Tuning a minibinder against a DUF3795 protein from Methanobacteriaceae

The starting design is a 77-residue minibinder that rests its second and third helices, and the loop and strand between them, against a DUF3795 domain-containing protein from Methanobacteriaceae. Every structure and binding effect described here comes from computation, not experiment.

Target sequence: MKMPEKIDNMMFAPCGMNCKLCIKHISKSNPCPGCLIDSPNKTKNALKCKIKKCLETKRVKYCGRCSEFPCKLMKKQDKNYKKRYNYSTLDNAKRITYTGINRIMLEDKLNWECPSCGGIISIQERVCSDCGLNKED

Starting binder: QISADARYVSRRDARRVVRRAEREVRRRLGVDPHSPKGRQVRRYLRQLRELISSGGDYVSIRTVRRTVRLILRILRR

Binder helix 2 runs past the target's Leu106, Leu110 and Pro115, and the loop after it offers backbone hydrogen bonds to the target's Arg103. Helix 3 meets the target's Asn111 and reaches its Glu136 and Asp137 with several arginines. Off to the side, binder Tyr8 leans on target Tyr98. All swaps are in the binder, and each variant is compared with the working design, meaning the best one so far.

1. Tyr58Leu/Thr67Phe. Tyr58 hydrogen-bonds through its backbone to the target's Arg103, while Thr67 grazes target Leu110. The predicted effect is strongly negative, and no reliable bound arrangement emerges. Leucine may support the strand less well, or phenylalanine may be too bulky for its spot; the pair cannot be separated.

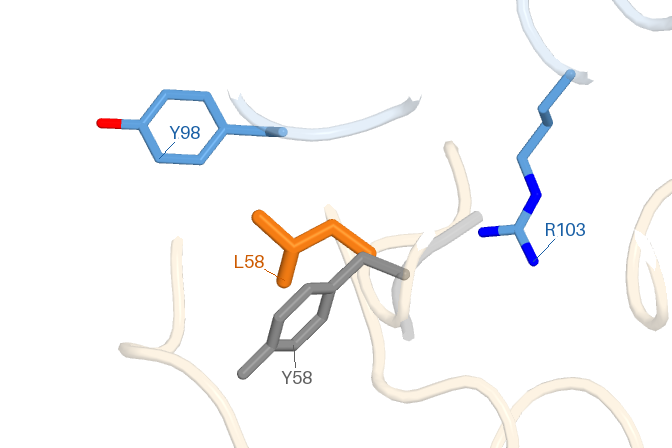
Tyr58Leu near target Tyr98 and Arg103, with the old side chain in gray, the new one in orange and target residues in blue. In every panel, a dashed line is a polar contact in that particular model; some don't hold up in repeat predictions, and the text doesn't count them.

2. Tyr44Phe/Arg73Glu. Tyr44 lightly touches the target's Leu110, Glu113 and Pro115, and Arg73 forms a salt bridge with its Glu136. This variant is inferior by the score. Phe44 only brushes Leu110, Glu73 finds no lasting partner, and binder Arg66 loses its hydrogen bond to the Glu136 backbone. Placing an acid near the target's acidic tail plausibly contributes.

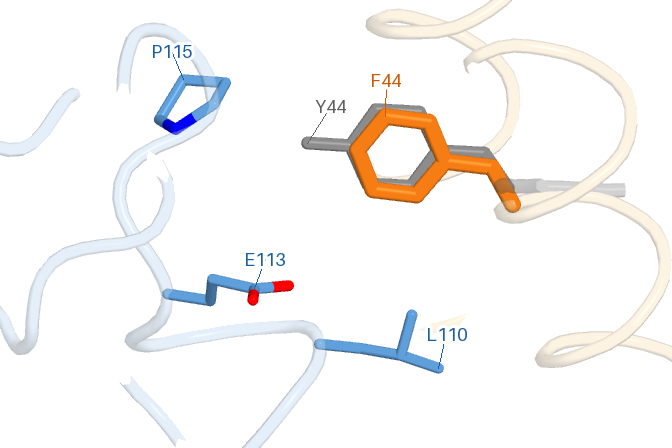
Tyr44Phe beside target Leu110, Glu113 and Pro115.

3. Leu48Met/Gly55Ala. Leu48 makes no steady contact with the target, whereas the Gly55 backbone hydrogen-bonds to target Arg103. The pair is predicted to diminish binding, and the docking is uncertain. Glycine allows backbone angles that alanine resists, so the loop may be strained, though methionine could also disturb the binder's own packing.

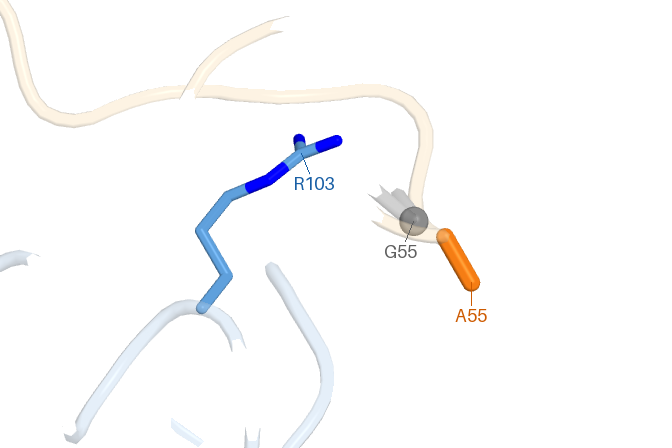
Gly55Ala next to target Arg103.

4. Leu51Asp/Gly56Trp. Leu51 nestles against the target's Arg103, Leu106 and Glu107 and bonds to Arg103 through its backbone; Gly56 just skims that arginine. By the score the variant is far inferior, with no dependable placement. Burying an aspartate beside a leucine and a glutamate is probably costly, and tryptophan may crowd the loop too.

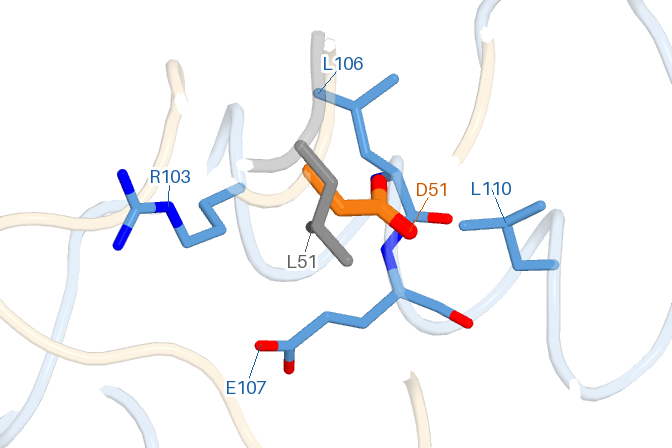
Leu51Asp, overlaid on the earlier design's pose, with target Arg103, Leu106, Glu107 and Leu110.

5. Ser3Arg/Gly56Pro. Ser3 has no regular partner on the target, and Gly56 has only its faint contact with Arg103. The predicted effect is positive, so both swaps enter the working design. Pro56 sits against target Thr99 and makes a backbone hydrogen bond to Arg103. Binder Ile2 picks up target Tyr98, while the Leu51 contact with Leu106 and the Gly55 hydrogen bond disappear. Proline may steady the loop while adding a compact nonpolar surface. Arg3 touches nothing consistently, but its share is unknown.

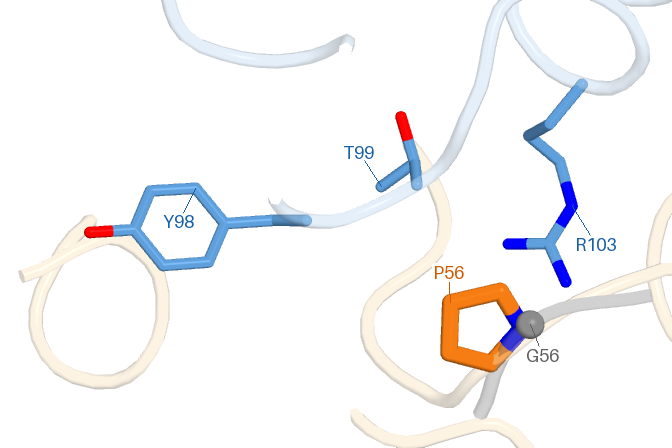
Gly56Pro with target Tyr98, Thr99 and Arg103.

6. Glu50Arg/Val59Ala. Glu50 lies against the target's Leu106, and Val59 hardly reaches its Arg103. The result is inferior by the score. Arg50 and Ala59 keep those same contacts, so the interface offers no clear explanation. Extra positive charge on an arginine-rich binder, or weaker strand support from alanine, could be involved.

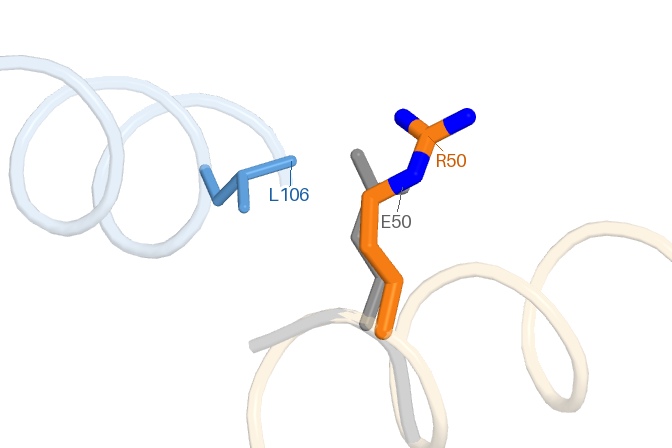
Glu50Arg against target Leu106.

7. Tyr44Trp. The tyrosine makes only glancing contact with the target's Leu110, Glu113 and Pro115. This swap is predicted to boost binding and is carried forward. Trp44 packs against Pro115, although binder Gln40 gives up its hydrogen bond to that proline's backbone. Aromatic rings stack well on proline, and the larger indole probably spans a gap that tyrosine leaves open.

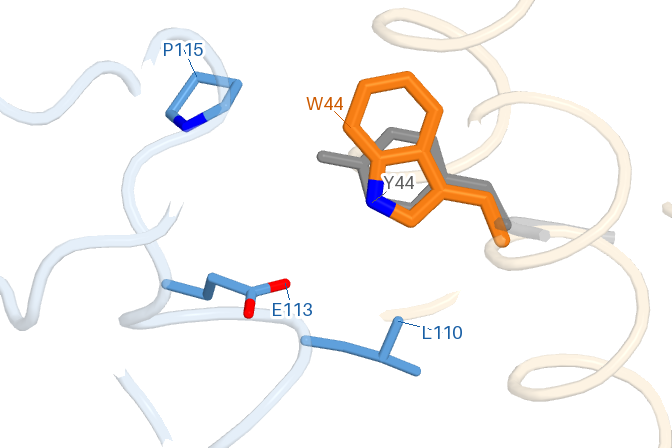
Tyr44Trp facing target Leu110, Glu113 and Pro115.

8. Thr67Met. Thr67 sits just within reach of target Leu110. The predicted effect is sharply negative. Met67 does pack against Leu110, and binder Leu51 gains contact with Leu106 and Leu110, so the contacts alone do not explain the loss. Together with the phenylalanine in variant 1, this suggests that a larger side chain here strains the fit.

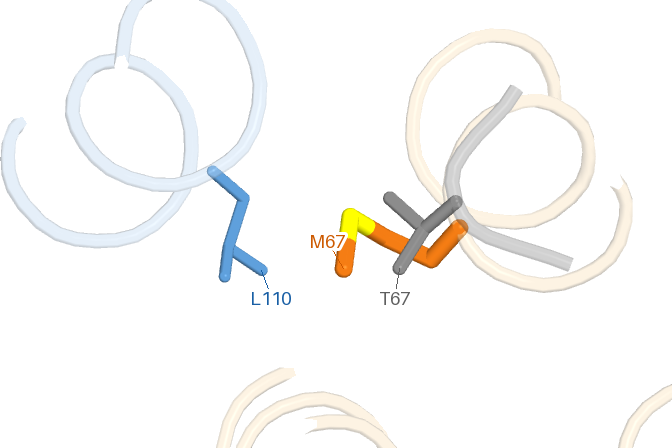
Thr67Met beside target Leu110.

9. Glu50Arg/Pro56Ala. Glu50 rests on target Leu106, while Pro56 covers target Thr99 and bonds through its backbone to Arg103. These swaps are predicted to diminish binding greatly. Ala56 keeps the hydrogen bond but loses Thr99. Arg50 adds a salt bridge to the target's Glu5, Trp44 extends to Leu110 and Glu113, and Gln40 regains its bond, all without rescuing the variant. Losing proline's rigidity and packing is a likely cost, though Arg50 also featured in an earlier setback.

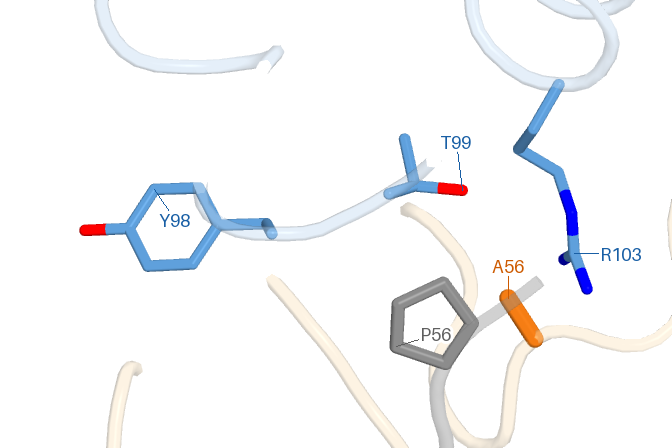
Pro56Ala with target Tyr98, Thr99 and Arg103.

10. Arg62Gln/Arg66Glu. Arg62 pairs with the target's Asp137. Arg66 lies on target Asn111 and hydrogen-bonds to the backbone of Leu110 and Glu136, despite having Lys135 nearby. The variant is far inferior by the score and has no trustworthy bound pose. Glutamine cannot form the salt bridge and glutamate cannot donate those hydrogen bonds, which probably outweighs any relief of repulsion from Lys135.

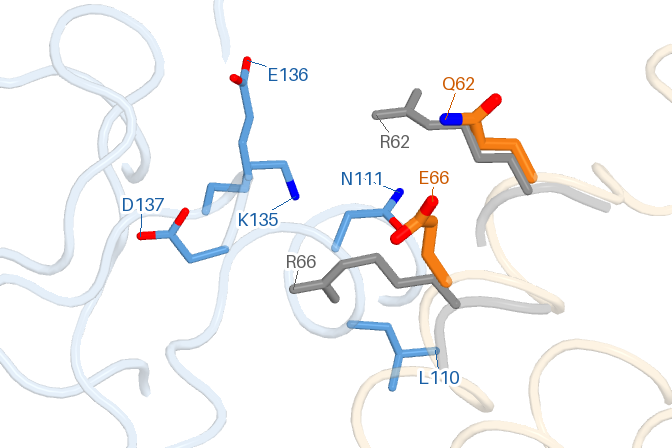
Arg62Gln/Arg66Glu with target Leu110, Asn111, Lys135, Glu136 and Asp137.

11. Ser54Gly/Tyr58Phe. Both original residues hydrogen-bond to target Arg103 through their backbones. The predicted effect is negative. Gly54 merely brushes Arg103 and Phe58 brushes Thr99, while binder Leu51 and Pro56 lose contacts with the arginine as well. New backbone bonds from binder Ser53 to Arg103 and Ser60 to Glu107 suggest that the loop has shifted. These side chains may shape the loop even though the backbone does the bonding.

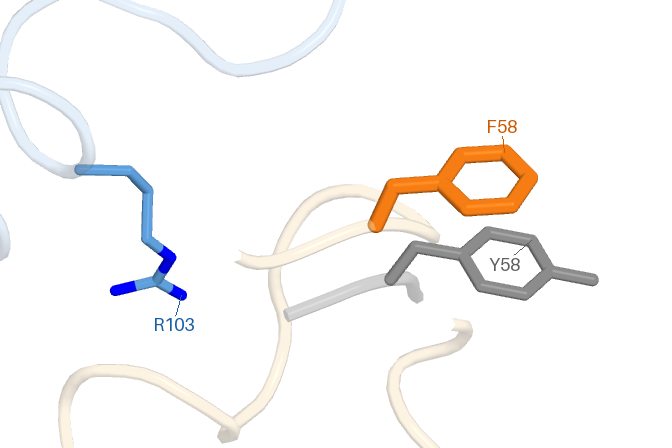
Tyr58Phe near target Arg103.

12. Trp44Glu. The tryptophan is stacked against target Pro115. Replacing it is predicted to diminish binding severely, and the binder no longer docks convincingly. Glutamate removes the broad ring and would bring a negative charge close to target Glu113, both likely penalties.

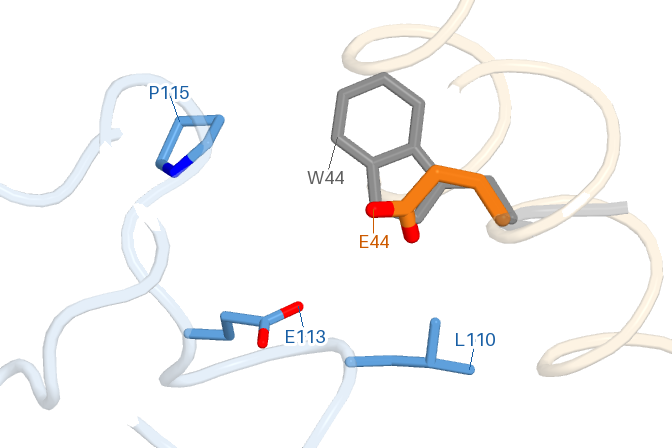
Trp44Glu, overlaid on the earlier design's pose, with target Leu110, Glu113 and Pro115.

13. Gln47Glu/Ser60Pro. Gln47 leans on the target's Leu110, and Ser60 is in marginal contact with its Glu107. Superior by the score, this variant becomes the working design. Glu47 keeps Leu110, packs along target Lys109 and forms a salt bridge with it, while Pro60 settles on Glu107. Binder Leu51, Gly55 and Thr63 also gain contacts. The new charge pair and firmer packing apparently outweigh Glu47's closeness to target Glu113 and the loss of binder Arg43's salt bridge to that residue.

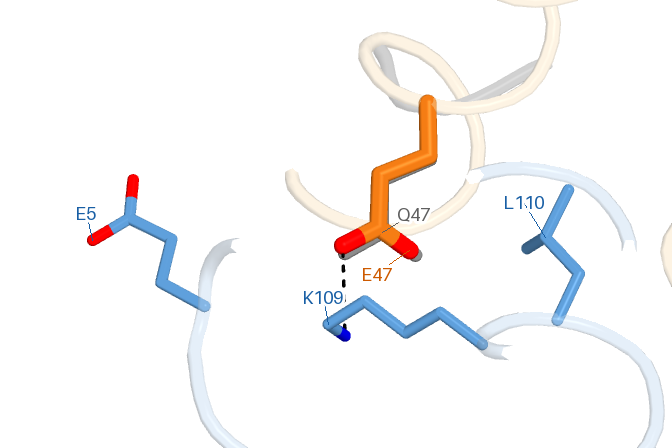
Gln47Glu with target Glu5, Lys109 and Leu110.

14. Gln1Ser/Ser10Thr/Leu70Ile. Gln1 and Ser10 have no steady target partners, and Leu70 packs against target Pro115. The trio is predicted to boost binding, and all three swaps stay. Ile70 keeps Pro115, Ser1 grazes target Tyr98, and Thr10 remains out of contact. Trp44 spreads onto Leu110 and Glu113 and Arg43 recovers its salt bridge, while Glu47 slips off Leu110 and the Gly55 to Arg103 and Thr63 to Glu107 hydrogen bonds go. A subtle reseating may be responsible, but no single swap can be credited.

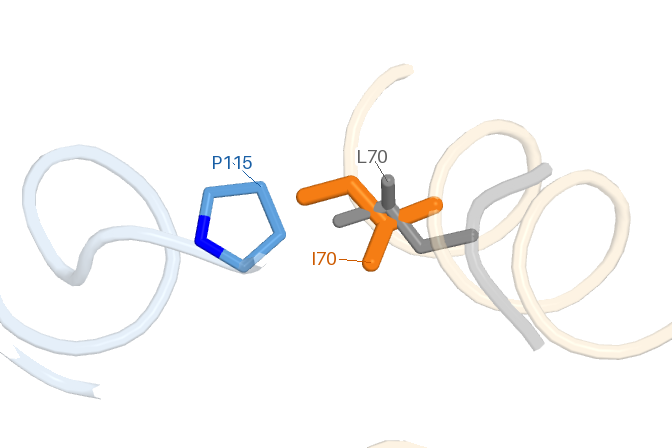
Leu70Ile against target Pro115.

15. Trp44Asn/Pro56Phe/Thr63Asn. Trp44 covers the target's Leu110, Glu113 and Pro115, and Pro56 rests on its Thr99. Thr63 packs against target Leu110 and Asn111 and hydrogen-bonds to the latter. The predicted effect is heavily negative, leaving no credible docked model. Three packing sites change at once; losing the indole and enlarging the loop residue are both plausible causes.

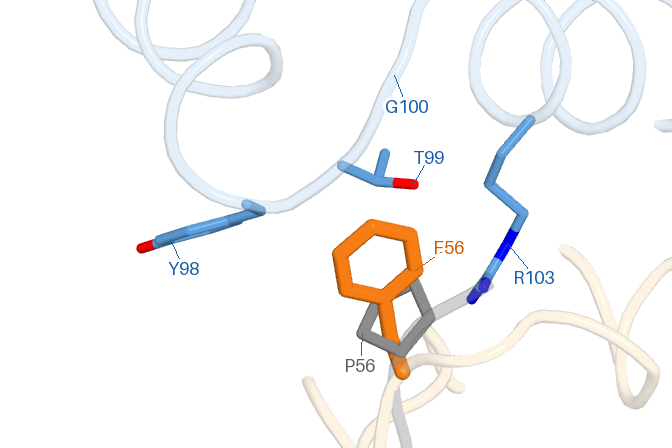
Pro56Phe, overlaid on the earlier design's pose, with target Tyr98, Thr99, Gly100 and Arg103.

16. Trp44Lys/Thr63Leu. Trp44 again starts on the target patch around Pro115, and Thr63 on Leu110 and Asn111. This variant comes out inferior by the score. Lys44 trades ring packing for a salt bridge to target Glu113, with the like-charged Lys109 close by. Leu63 adds packing on Glu107 but cannot keep the side-chain hydrogen bond to Asn111, and binder Arg7 loses a salt bridge to target Asp91. The gains probably fail to replace what tryptophan and threonine supply.

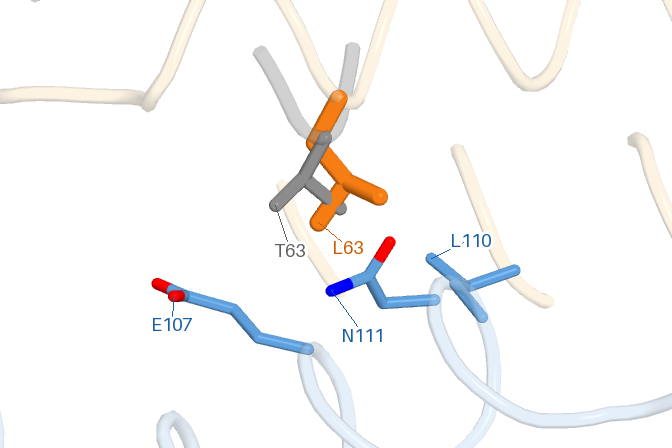
Thr63Leu with target Glu107, Leu110 and Asn111.

The best design overall is variant 14, which carries Gln1Ser/Ser3Arg/Ser10Thr/Tyr44Trp/Gln47Glu/Gly56Pro/Ser60Pro/Leu70Ile. It is far superior to the start by the score, and its interface is modelled with confidence.

Final binder: SIRADARYVTRRDARRVVRRAEREVRRRLGVDPHSPKGRQVRRWLRELRELISSGPDYVPIRTVRRTVRIILRILRR

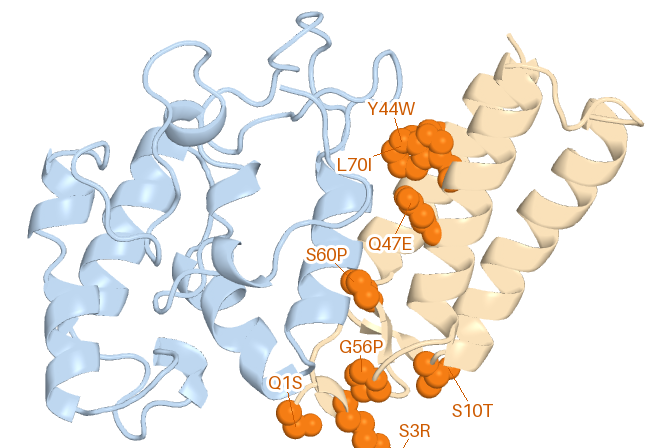
The final complex, with the target in pale blue, the binder in pale orange and side chains that differ from the start as orange spheres.

For this target, the predictions favor nonpolar cover from Leu106 through Leu110 to Pro115, supplied by leucine at binder position 51, isoleucine at 70 and, best supported by single swaps, tryptophan at 44. Around target Arg103, they favor a loop and strand that present backbone hydrogen bonds, with Ser54, Gly55, Pro56, Tyr58 and Pro60 in the binder. Charge is best matched locally, with binder Glu47 opposite target Lys109 and arginines at 62, 66, 69 and 73 toward the acidic tail. Threonine suits position 63, where it both packs and bonds to target Asn111.

The modelled results argue against a charged residue at binder position 44 and extra bulk at 67. Evidence from combined swaps also cautions against acids at 51, 66 or 73, arginine at 50 and large aromatics at 56.